# Interface edits in an antibody Fv designed against a Marinobacter DUF2384 protein

The starting design is an antibody Fv modelled against a DUF2384 domain-containing protein from Marinobacter, where it sits across a loop and the helices on either side. All structures and binding effects described here are model predictions, and experiments might show something different.

Target sequence: MNHAPGETTIEQHRAGLKAAIRILQAWGIEGPDQARILNIDQALVDAPETIDTTAQSQLTKISYLLNIHASLKELFQNPENHSGFMMSINQNPPYYGQRPLDFVLTGKLEAIKEVFESLELLKYGQ

Starting design: VH: EVKLVESGGGLVKPGGSLKLSCTASGIDIEYSAISWVRQIPEKRLEWVASIRLADKKNYPDSVKGRFTISRDNVRNILYLQMSSLRSEDTALYYCARISPDSYWGQGTLVTVSS VL: DIVMTQAAFSNPVTLGTSASISCRSTKSLLDFFGNNDLYWYLQKPGQSPQLLIYQGHNRDSGVPDRFSSSGSGTDFTLRISRVEAEDVGVYYCAQLLTYQLTFGGGTKLEIK

Backbone model:
Amino acid sequence: MNHAPGETTIEQHRAGLKAAIRILQAWGIEGPDQARILNIDQALVDAPETIDTTAQSQLTKISYLLNIHASLKELFQNPENHSGFMMSINQNPPYYGQRPLDFVLTGKLEAIKEVFESLELLKYGQ
Amino acid sequence: EVKLVESGGGLVKPGGSLKLSCTASGIDIEYSAISWVRQIPEKRLEWVASIRLADKKNYPDSVKGRFTISRDNVRNILYLQMSSLRSEDTALYYCARISPDSYWGQGTLVTVSS
Amino acid sequence: DIVMTQAAFSNPVTLGTSASISCRSTKSLLDFFGNNDLYWYLQKPGQSPQLLIYQGHNRDSGVPDRFSSSGSGTDFTLRISRVEAEDVGVYYCAQLLTYQLTFGGGTKLEIK
């Protein structure tokens, strides 16, 4: 990625993609849904090091997934609570009786962004 | 302002079918769990269907297989398709977001009678 | 399914005194977040239900502080201090812990 000093764009993208796949898997999201959410072929889920192109929208989505994970780590010391938060029915805005995971499962950037923003509000006492 | 308006209620014979609509404004029904809840006057409330993101649907055993919840996300309209209707399905049917911020329509009456 | 149980009637109360309405569930309503996923609704005569209490103890916007809810796990109580004539109606508890939503049978508040 051209946005991070000292590293190649493609190597940063590969690292971010690998991390995003591991995060989605830790939340209980399986390969076909990982491919759909990340907007990549299943072959790239299985071999993320082979990606050779980048798209800004994909990089943005990866960044939000990494930031959601980081916020969960700040909020909950026990890693089981990271997936627990994502997989639990949440009655508060913006979820209104849905799981935060369901927002990620839409594959829509705006829905994933809603999850991140919700966690930022929670982290800072909102 | 949030507004939920039910329609499509009426008189139907046992074994018949009826489709209810709920027109929503002021909320995006795609991103909330939206429910149908029914009530015989001065009787308990009974949940009968919910729809969530990715068209995930839930029903109690009393209506499973007979009722189908659906929605049109573009028009922001929720539906309840009822079939194999029985006299015990006679009720006022509400469209609602039960969780906060909670909103309920005024209901549409379904009467199942020979 | 989680069954929610309420008595059909409260003890009749005099205006300005307190009322209590009980609700019991067959399973604990504690969620992942440590909240009881218990909800109280009031249905006034001729009206749709309106939310009073969400997640065990939180008052909905515009609900007076004379309404409160206590309890945890399986046993819950809605308390109404200084009962007013406008409080007449049927009070329902509900659980939203699972995708199989259930309501209590409702408790009618009676004024002496």

Binder residues are marked HC (heavy chain) or LC (light chain), and unmarked residues belong to the target. Numbering runs sequentially along each chain and follows no antibody scheme.

On one side of the site, LC F32 lies against F76, N81, G84, F85 and S88, with LC F33 beside it on F85, S88 and N90, and LC Y99 on I89. In the middle, Q91 is surrounded by LC Y39, LC L96 and HC S99, while Y96 meets HC R97 and the backbone of HC A33. On the other side, the backbones of HC Y31 and HC L53 hydrogen-bond to Q98. Nearby, HC E30 forms a salt bridge with K108, HC R52 forms one with D102, and HC K56 lies close to the likewise positive R99.

Each variant is built on and compared with the reference, meaning the best design so far, which is initially the starting design.

## 1. HC S32->G

With HC S32->G, the design ranks worse. The serine only grazes Y96 and Q98, and the variant cannot be placed reliably, so direct contacts do not explain the loss. Glycine permits more backbone conformations and may loosen CDR-H1, where the neighbouring residues make backbone hydrogen bonds to the target. The serine is kept.

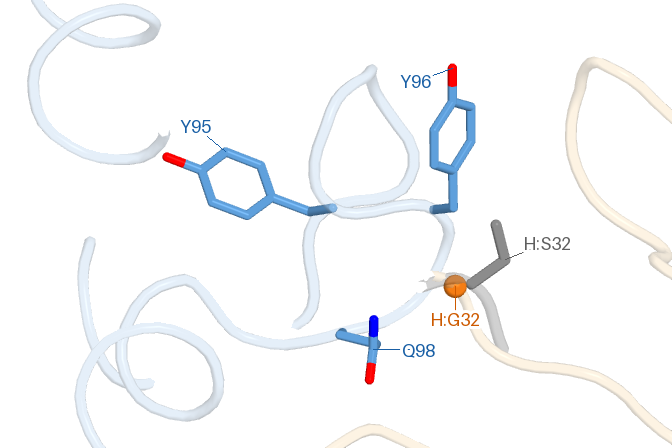
HC S32->G beside target Y95, Y96 and Q98, with the old side chain in gray, the new residue in orange and target residues in blue. Dashes in these pictures mark polar contacts in a single prediction; only those that persist from model to model count as bonds in the text.

## 2. LC F32->W

Predicted affinity is far lower after LC F32->W. The original phenyl ring rests on the helical residues N81, G84 and F85 and reaches F76 and S88, whereas the tryptophan variant has no dependable pose. Because G84 lacks a side chain, a ring can approach this helix closely, and the larger indole probably fits the space less well. The edit is discarded.

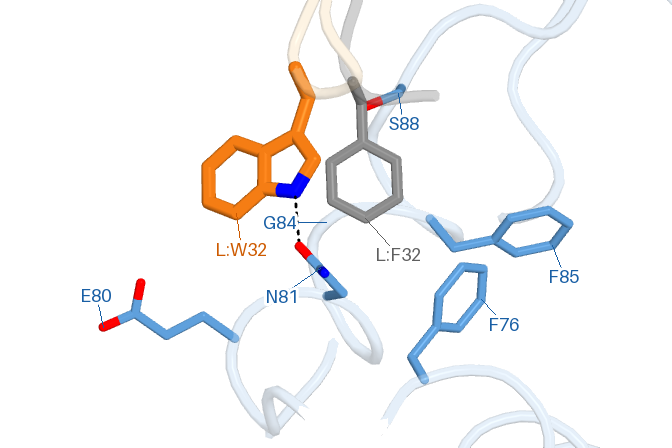
LC F32->W with target F76, E80, N81, G84, F85 and S88.

## 3. LC F32->Y + LC F33->H + LC Q55->Y

The combination LC F32->Y + LC F33->H + LC Q55->Y underperforms by a wide margin in silico. In the reference, both phenylalanines cover F85 and S88, while LC Q55 only brushes Q91 and N92. The new contacts are uncertain. Tyrosine and histidine bring polar groups that may be costly to bury against F85, although no single edit can be blamed. The reference stands.

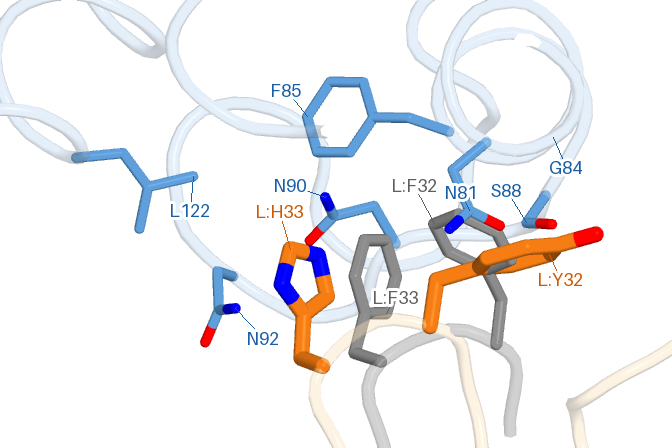
LC F32->Y + LC F33->H among target residues including N81, G84, F85, S88 and N90.

## 4. HC L53->M + HC R97->L + LC D37->W

Together, HC L53->M + HC R97->L + LC D37->W are predicted to be very harmful. Beforehand, HC L53 nestles among Q98, D102, F103 and T106, HC R97 lies against Y96, and LC D37 scarcely reaches Q91. No trustworthy arrangement emerges afterwards. A more flexible methionine, a shorter reach toward Y96 or crowding near Q91 could each contribute. None of the edits is retained.

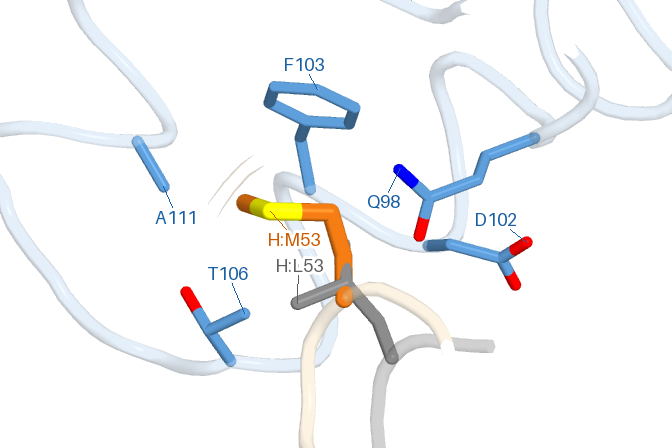
HC L53->M with target Q98, D102, F103, T106 and A111.

## 5. HC Y31->Q

The variant carrying HC Y31->Q ranks far worse. The tyrosine leans on F103 and hydrogen-bonds to Q98 through its backbone, while the glutamine variant's position on the target is unresolved. Glutamine could make the same backbone bond, so the cause may be lost ring packing or a changed loop shape in this particular design. The tyrosine stays in the reference.

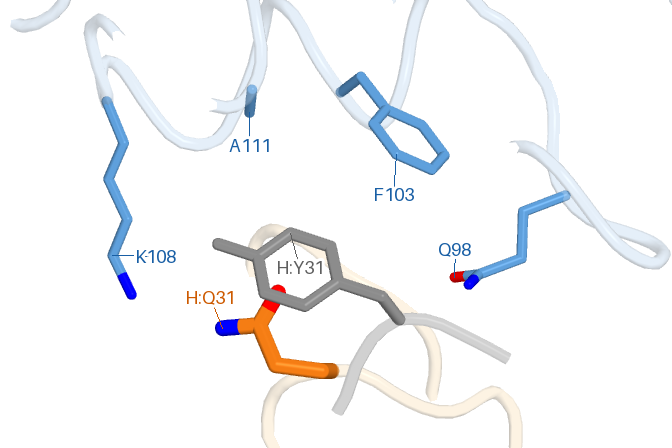
HC Y31->Q near target Q98, F103, K108 and A111.

## 6. LC F32->W + LC Y99->M

Pairing LC F32->W + LC Y99->M gives lower predicted affinity. The edits replace the ring on the G84 and F85 surface and the ring on I89, and the resulting complex is too uncertain to assign contacts. The drop is smaller than with the tryptophan alone, so methionine may compensate in part, for reasons the contacts do not reveal. Both edits are dropped.

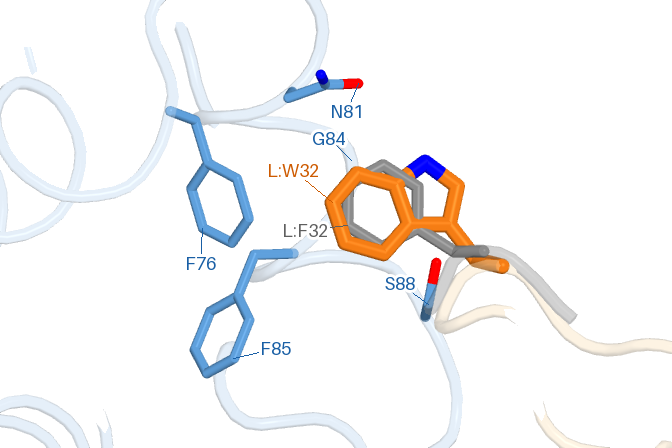
LC F32->W beside target F76, N81, G84, F85 and S88.

## 7. HC K56->I + LC D37->E

With HC K56->I + LC D37->E, the variant far outperforms the reference in silico. The lysine held a positive charge near R99, and the neutral isoleucine instead rests against D102. Glutamate, one methylene longer than aspartate, turns a marginal contact with Q91 into packing and a hydrogen bond.

Elsewhere, HC A54 meets T106, LC Y39 hydrogen-bonds to Q91 and LC Q55 closes against that glutamine. The salt bridge from HC R52 to D102 and the backbone bond from LC L96 to Q91 are lost. Relief of repulsion and better reach are both plausible causes of the gain, and they cannot be separated here. This variant becomes the reference.

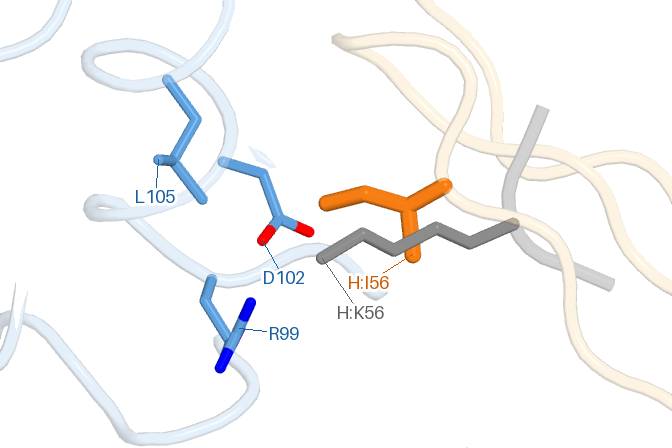
HC K56->I with target R99, D102 and L105.

## 8. HC L53->E

HC L53->E is predicted to be strongly harmful. Leucine fills the space bounded by Q98, D102, F103 and T106 while its backbone bonds to Q98. The glutamate variant yields no reliable complex, but the same placement would partly bury a carboxylate beside the acidic D102 and the nonpolar F103. Repulsion and the cost of shedding water are likely explanations. Leucine is retained.

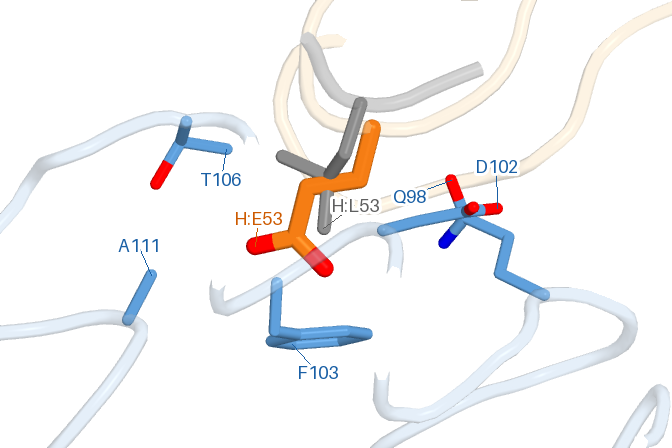
HC L53->E, laid onto the earlier design's pose, with target Q98, D102, F103 and T106.

## 9. LC E37->Y

After LC E37->Y, the design ranks far worse. Glutamate both touches and hydrogen-bonds to Q91, whereas the tyrosine's contacts cannot be established. Several binder residues already enclose Q91, so a rigid ring may not fit. That reading also agrees with variant 4, although the tryptophan there came with other edits. The reference keeps its glutamate.

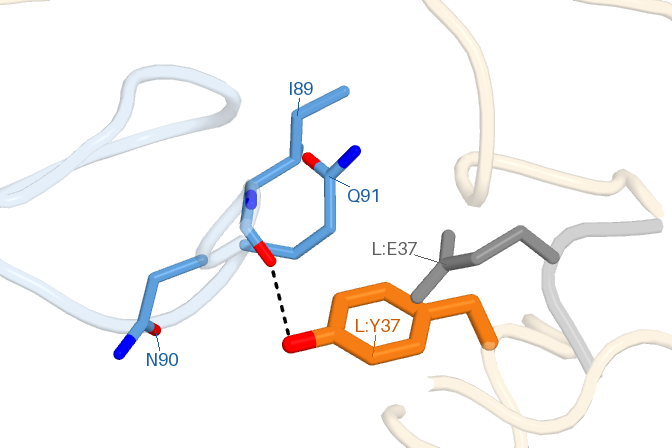
LC E37->Y next to target I89, N90 and Q91.

## 10. HC P100->V

Predicted affinity is higher with HC P100->V. Proline makes only glancing contact with Y96, while valine sits against both Q91 and Y96. The adjacent HC S99 now hydrogen-bonds to the backbone and side chain of Q91 and also contacts Y96. In exchange, Q91 loses its hydrogen bonds from LC E37 and LC Y39 and its packing with LC Q55.

Removing the proline ring plausibly lets CDR-H3 settle closer to the target loop, with valine supplying a compact nonpolar surface. The edit is carried into the new reference.

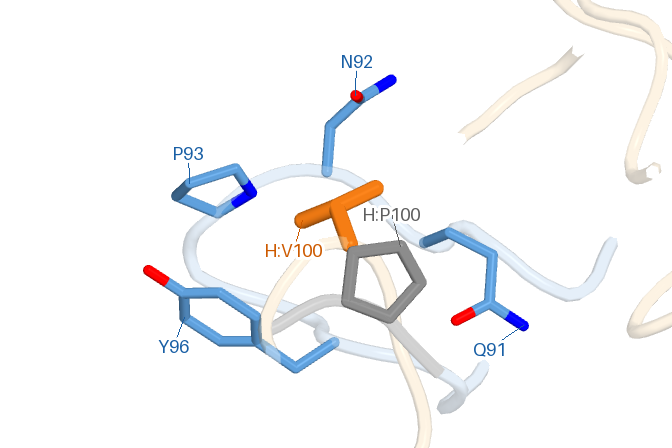
HC P100->V with target Q91, N92, P93 and Y96.

## 11. HC A33->D + HC L53->I

The pair HC A33->D + HC L53->I greatly underperforms in silico. Local contacts do not account for this: aspartate lies against Q98 as alanine does in the reference, and isoleucine keeps all of leucine's partners. The visible losses are on the other chain, in hydrogen bonds from LC Q55 to N92 and from LC Y99 to R99. A partly buried charge or altered side-chain branching might shift the Fv, but neither is tested alone. The reference is unchanged.

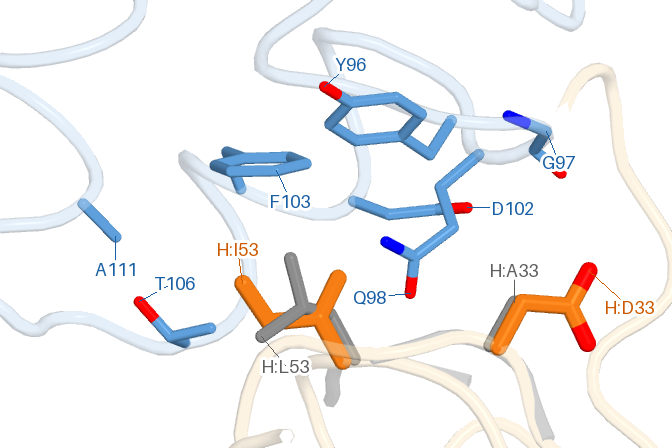
HC A33->D + HC L53->I with target Y96, G97, Q98, D102, F103 and T106.

## 12. LC N35->Y

LC N35->Y is predicted to be harmless, ranking about level with the reference. Asparagine hardly reaches N92, and tyrosine makes fuller contact with it. Covering this polar residue apparently returns little, which shows that an added contact need not improve a design. The edit is not adopted from this variant.

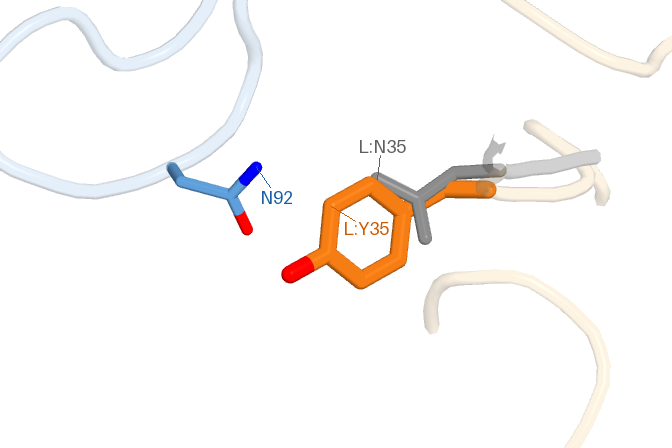
LC N35->Y beside target N92.

## 13. HC Y31->K + LC N35->Y + LC Y99->E

The variant HC Y31->K + LC N35->Y + LC Y99->E ranks better. HC K31 preserves the backbone bond to Q98 but gives up the contact that the tyrosine makes with K108 in the reference. LC Y35 again covers N92. LC Y99 had touched I89 and R99 and hydrogen-bonded to R99 and D102, whereas LC E99 merely skims I89. Meanwhile, HC R52 regains its salt bridge with D102, comes near the like-charged R99 and loses a bond to the G97 backbone.

Since LC N35->Y is neutral alone, the gain probably involves the other edits or their combination. The restored salt bridge may help, but the contacts give no clear explanation. All three edits pass into the reference.

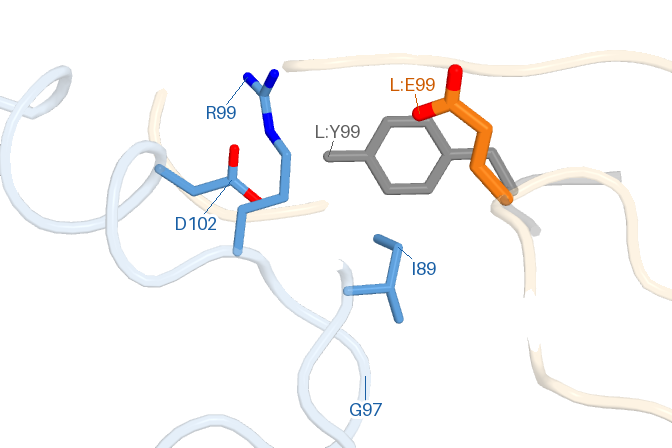
LC Y99->E with target I89, G97, R99 and D102.

## 14. HC E30->K + HC R52->I + HC S99->T

Predicted affinity is much lower with HC E30->K + HC R52->I + HC S99->T. In the reference, HC E30 pairs with K108, HC R52 pairs with D102, and HC S99 bonds to Q91 while touching Y96. The variant has no well-defined binding mode. Reversing one charge and removing another would be expected to break both salt bridges, and threonine's methyl group may crowd Q91. Their separate costs are unknown, and the edits are set aside.

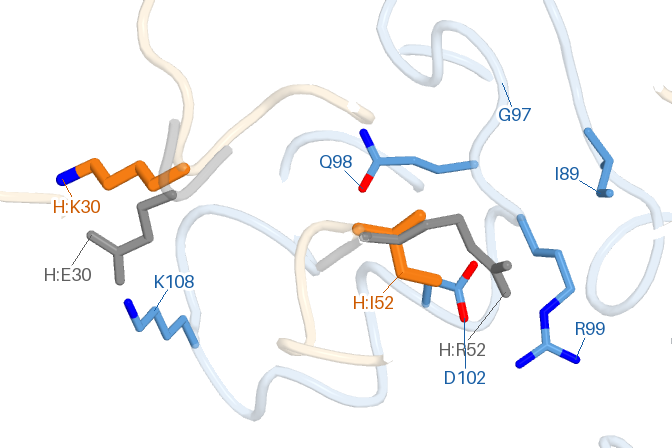
HC E30->K + HC R52->I among target residues including Q98, R99, D102 and K108.

## 15. LC L96->Q

With LC L96->Q, the design ranks far worse. The backbone hydrogen bond to Q91 survives, but the side-chain packing is lost. HC S99 also loses its bonds to Q91, and HC V100 no longer rests against it. Leucine therefore seems to hold this target glutamine where the heavy chain can engage it, a role that a flexible polar side chain fills poorly. The leucine remains.

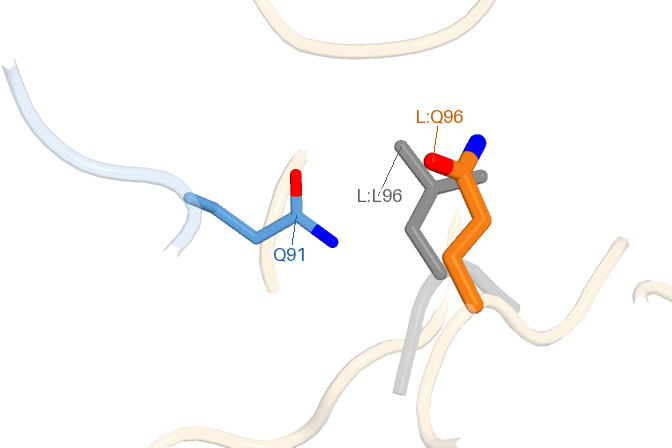
LC L96->Q next to target Q91.

## The best design and what the target favors

The best design is variant 13, which ranks far better than the start and has a confidently predicted interface. It carries HC Y31->K + HC K56->I + HC P100->V + LC N35->Y + LC D37->E + LC Y99->E.

Final design: VH: EVKLVESGGGLVKPGGSLKLSCTASGIDIEKSAISWVRQIPEKRLEWVASIRLADIKNYPDSVKGRFTISRDNVRNILYLQMSSLRSEDTALYYCARISVDSYWGQGTLVTVSS VL: DIVMTQAAFSNPVTLGTSASISCRSTKSLLDFFGYNELYWYLQKPGQSPQLLIYQGHNRDSGVPDRFSSSGSGTDFTLRISRVEAEDVGVYYCAQLLTEQLTFGGGTKLEIK

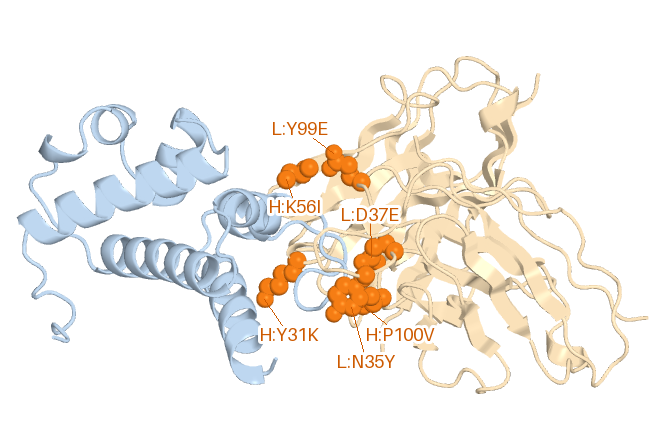
The final complex, with the target in pale blue, the binder in pale orange and side chains that differ from the start as orange spheres.

At the centre of the site, the predictions favor a close fit around Q91 and Y96. This comes from leucine at LC 96, valine in place of proline at HC 100, a small hydrogen-bonding serine at HC 99 and the long side chain of HC R97. Glutamate at LC 37 is favored jointly with a neutral isoleucine at HC 56, where lysine sat near target R99.

On the flanks, they favor nonpolar side chains of a particular size: phenylalanines at LC 32 and LC 33 over F85, and leucine at HC 53 beside F103 and T106. The best design also keeps backbone bonds to Q98, an acid at HC 30 facing K108 and a base at HC 52 facing D102. Support for these charges, and for LC F33, HC R97 and HC S99, comes only from contacts and combined edits.

LC 35 accepts either asparagine or tyrosine. Lysine at HC 31 and glutamate at LC 99 are accepted in combination, although glutamine at HC 31 is strongly disfavored in the starting design. The predictions argue against tryptophan at LC 32, large rings at LC 37, an acid at HC 53, glutamine at LC 96, glycine at HC 32, and aspartate at HC 33 combined with isoleucine at HC 53.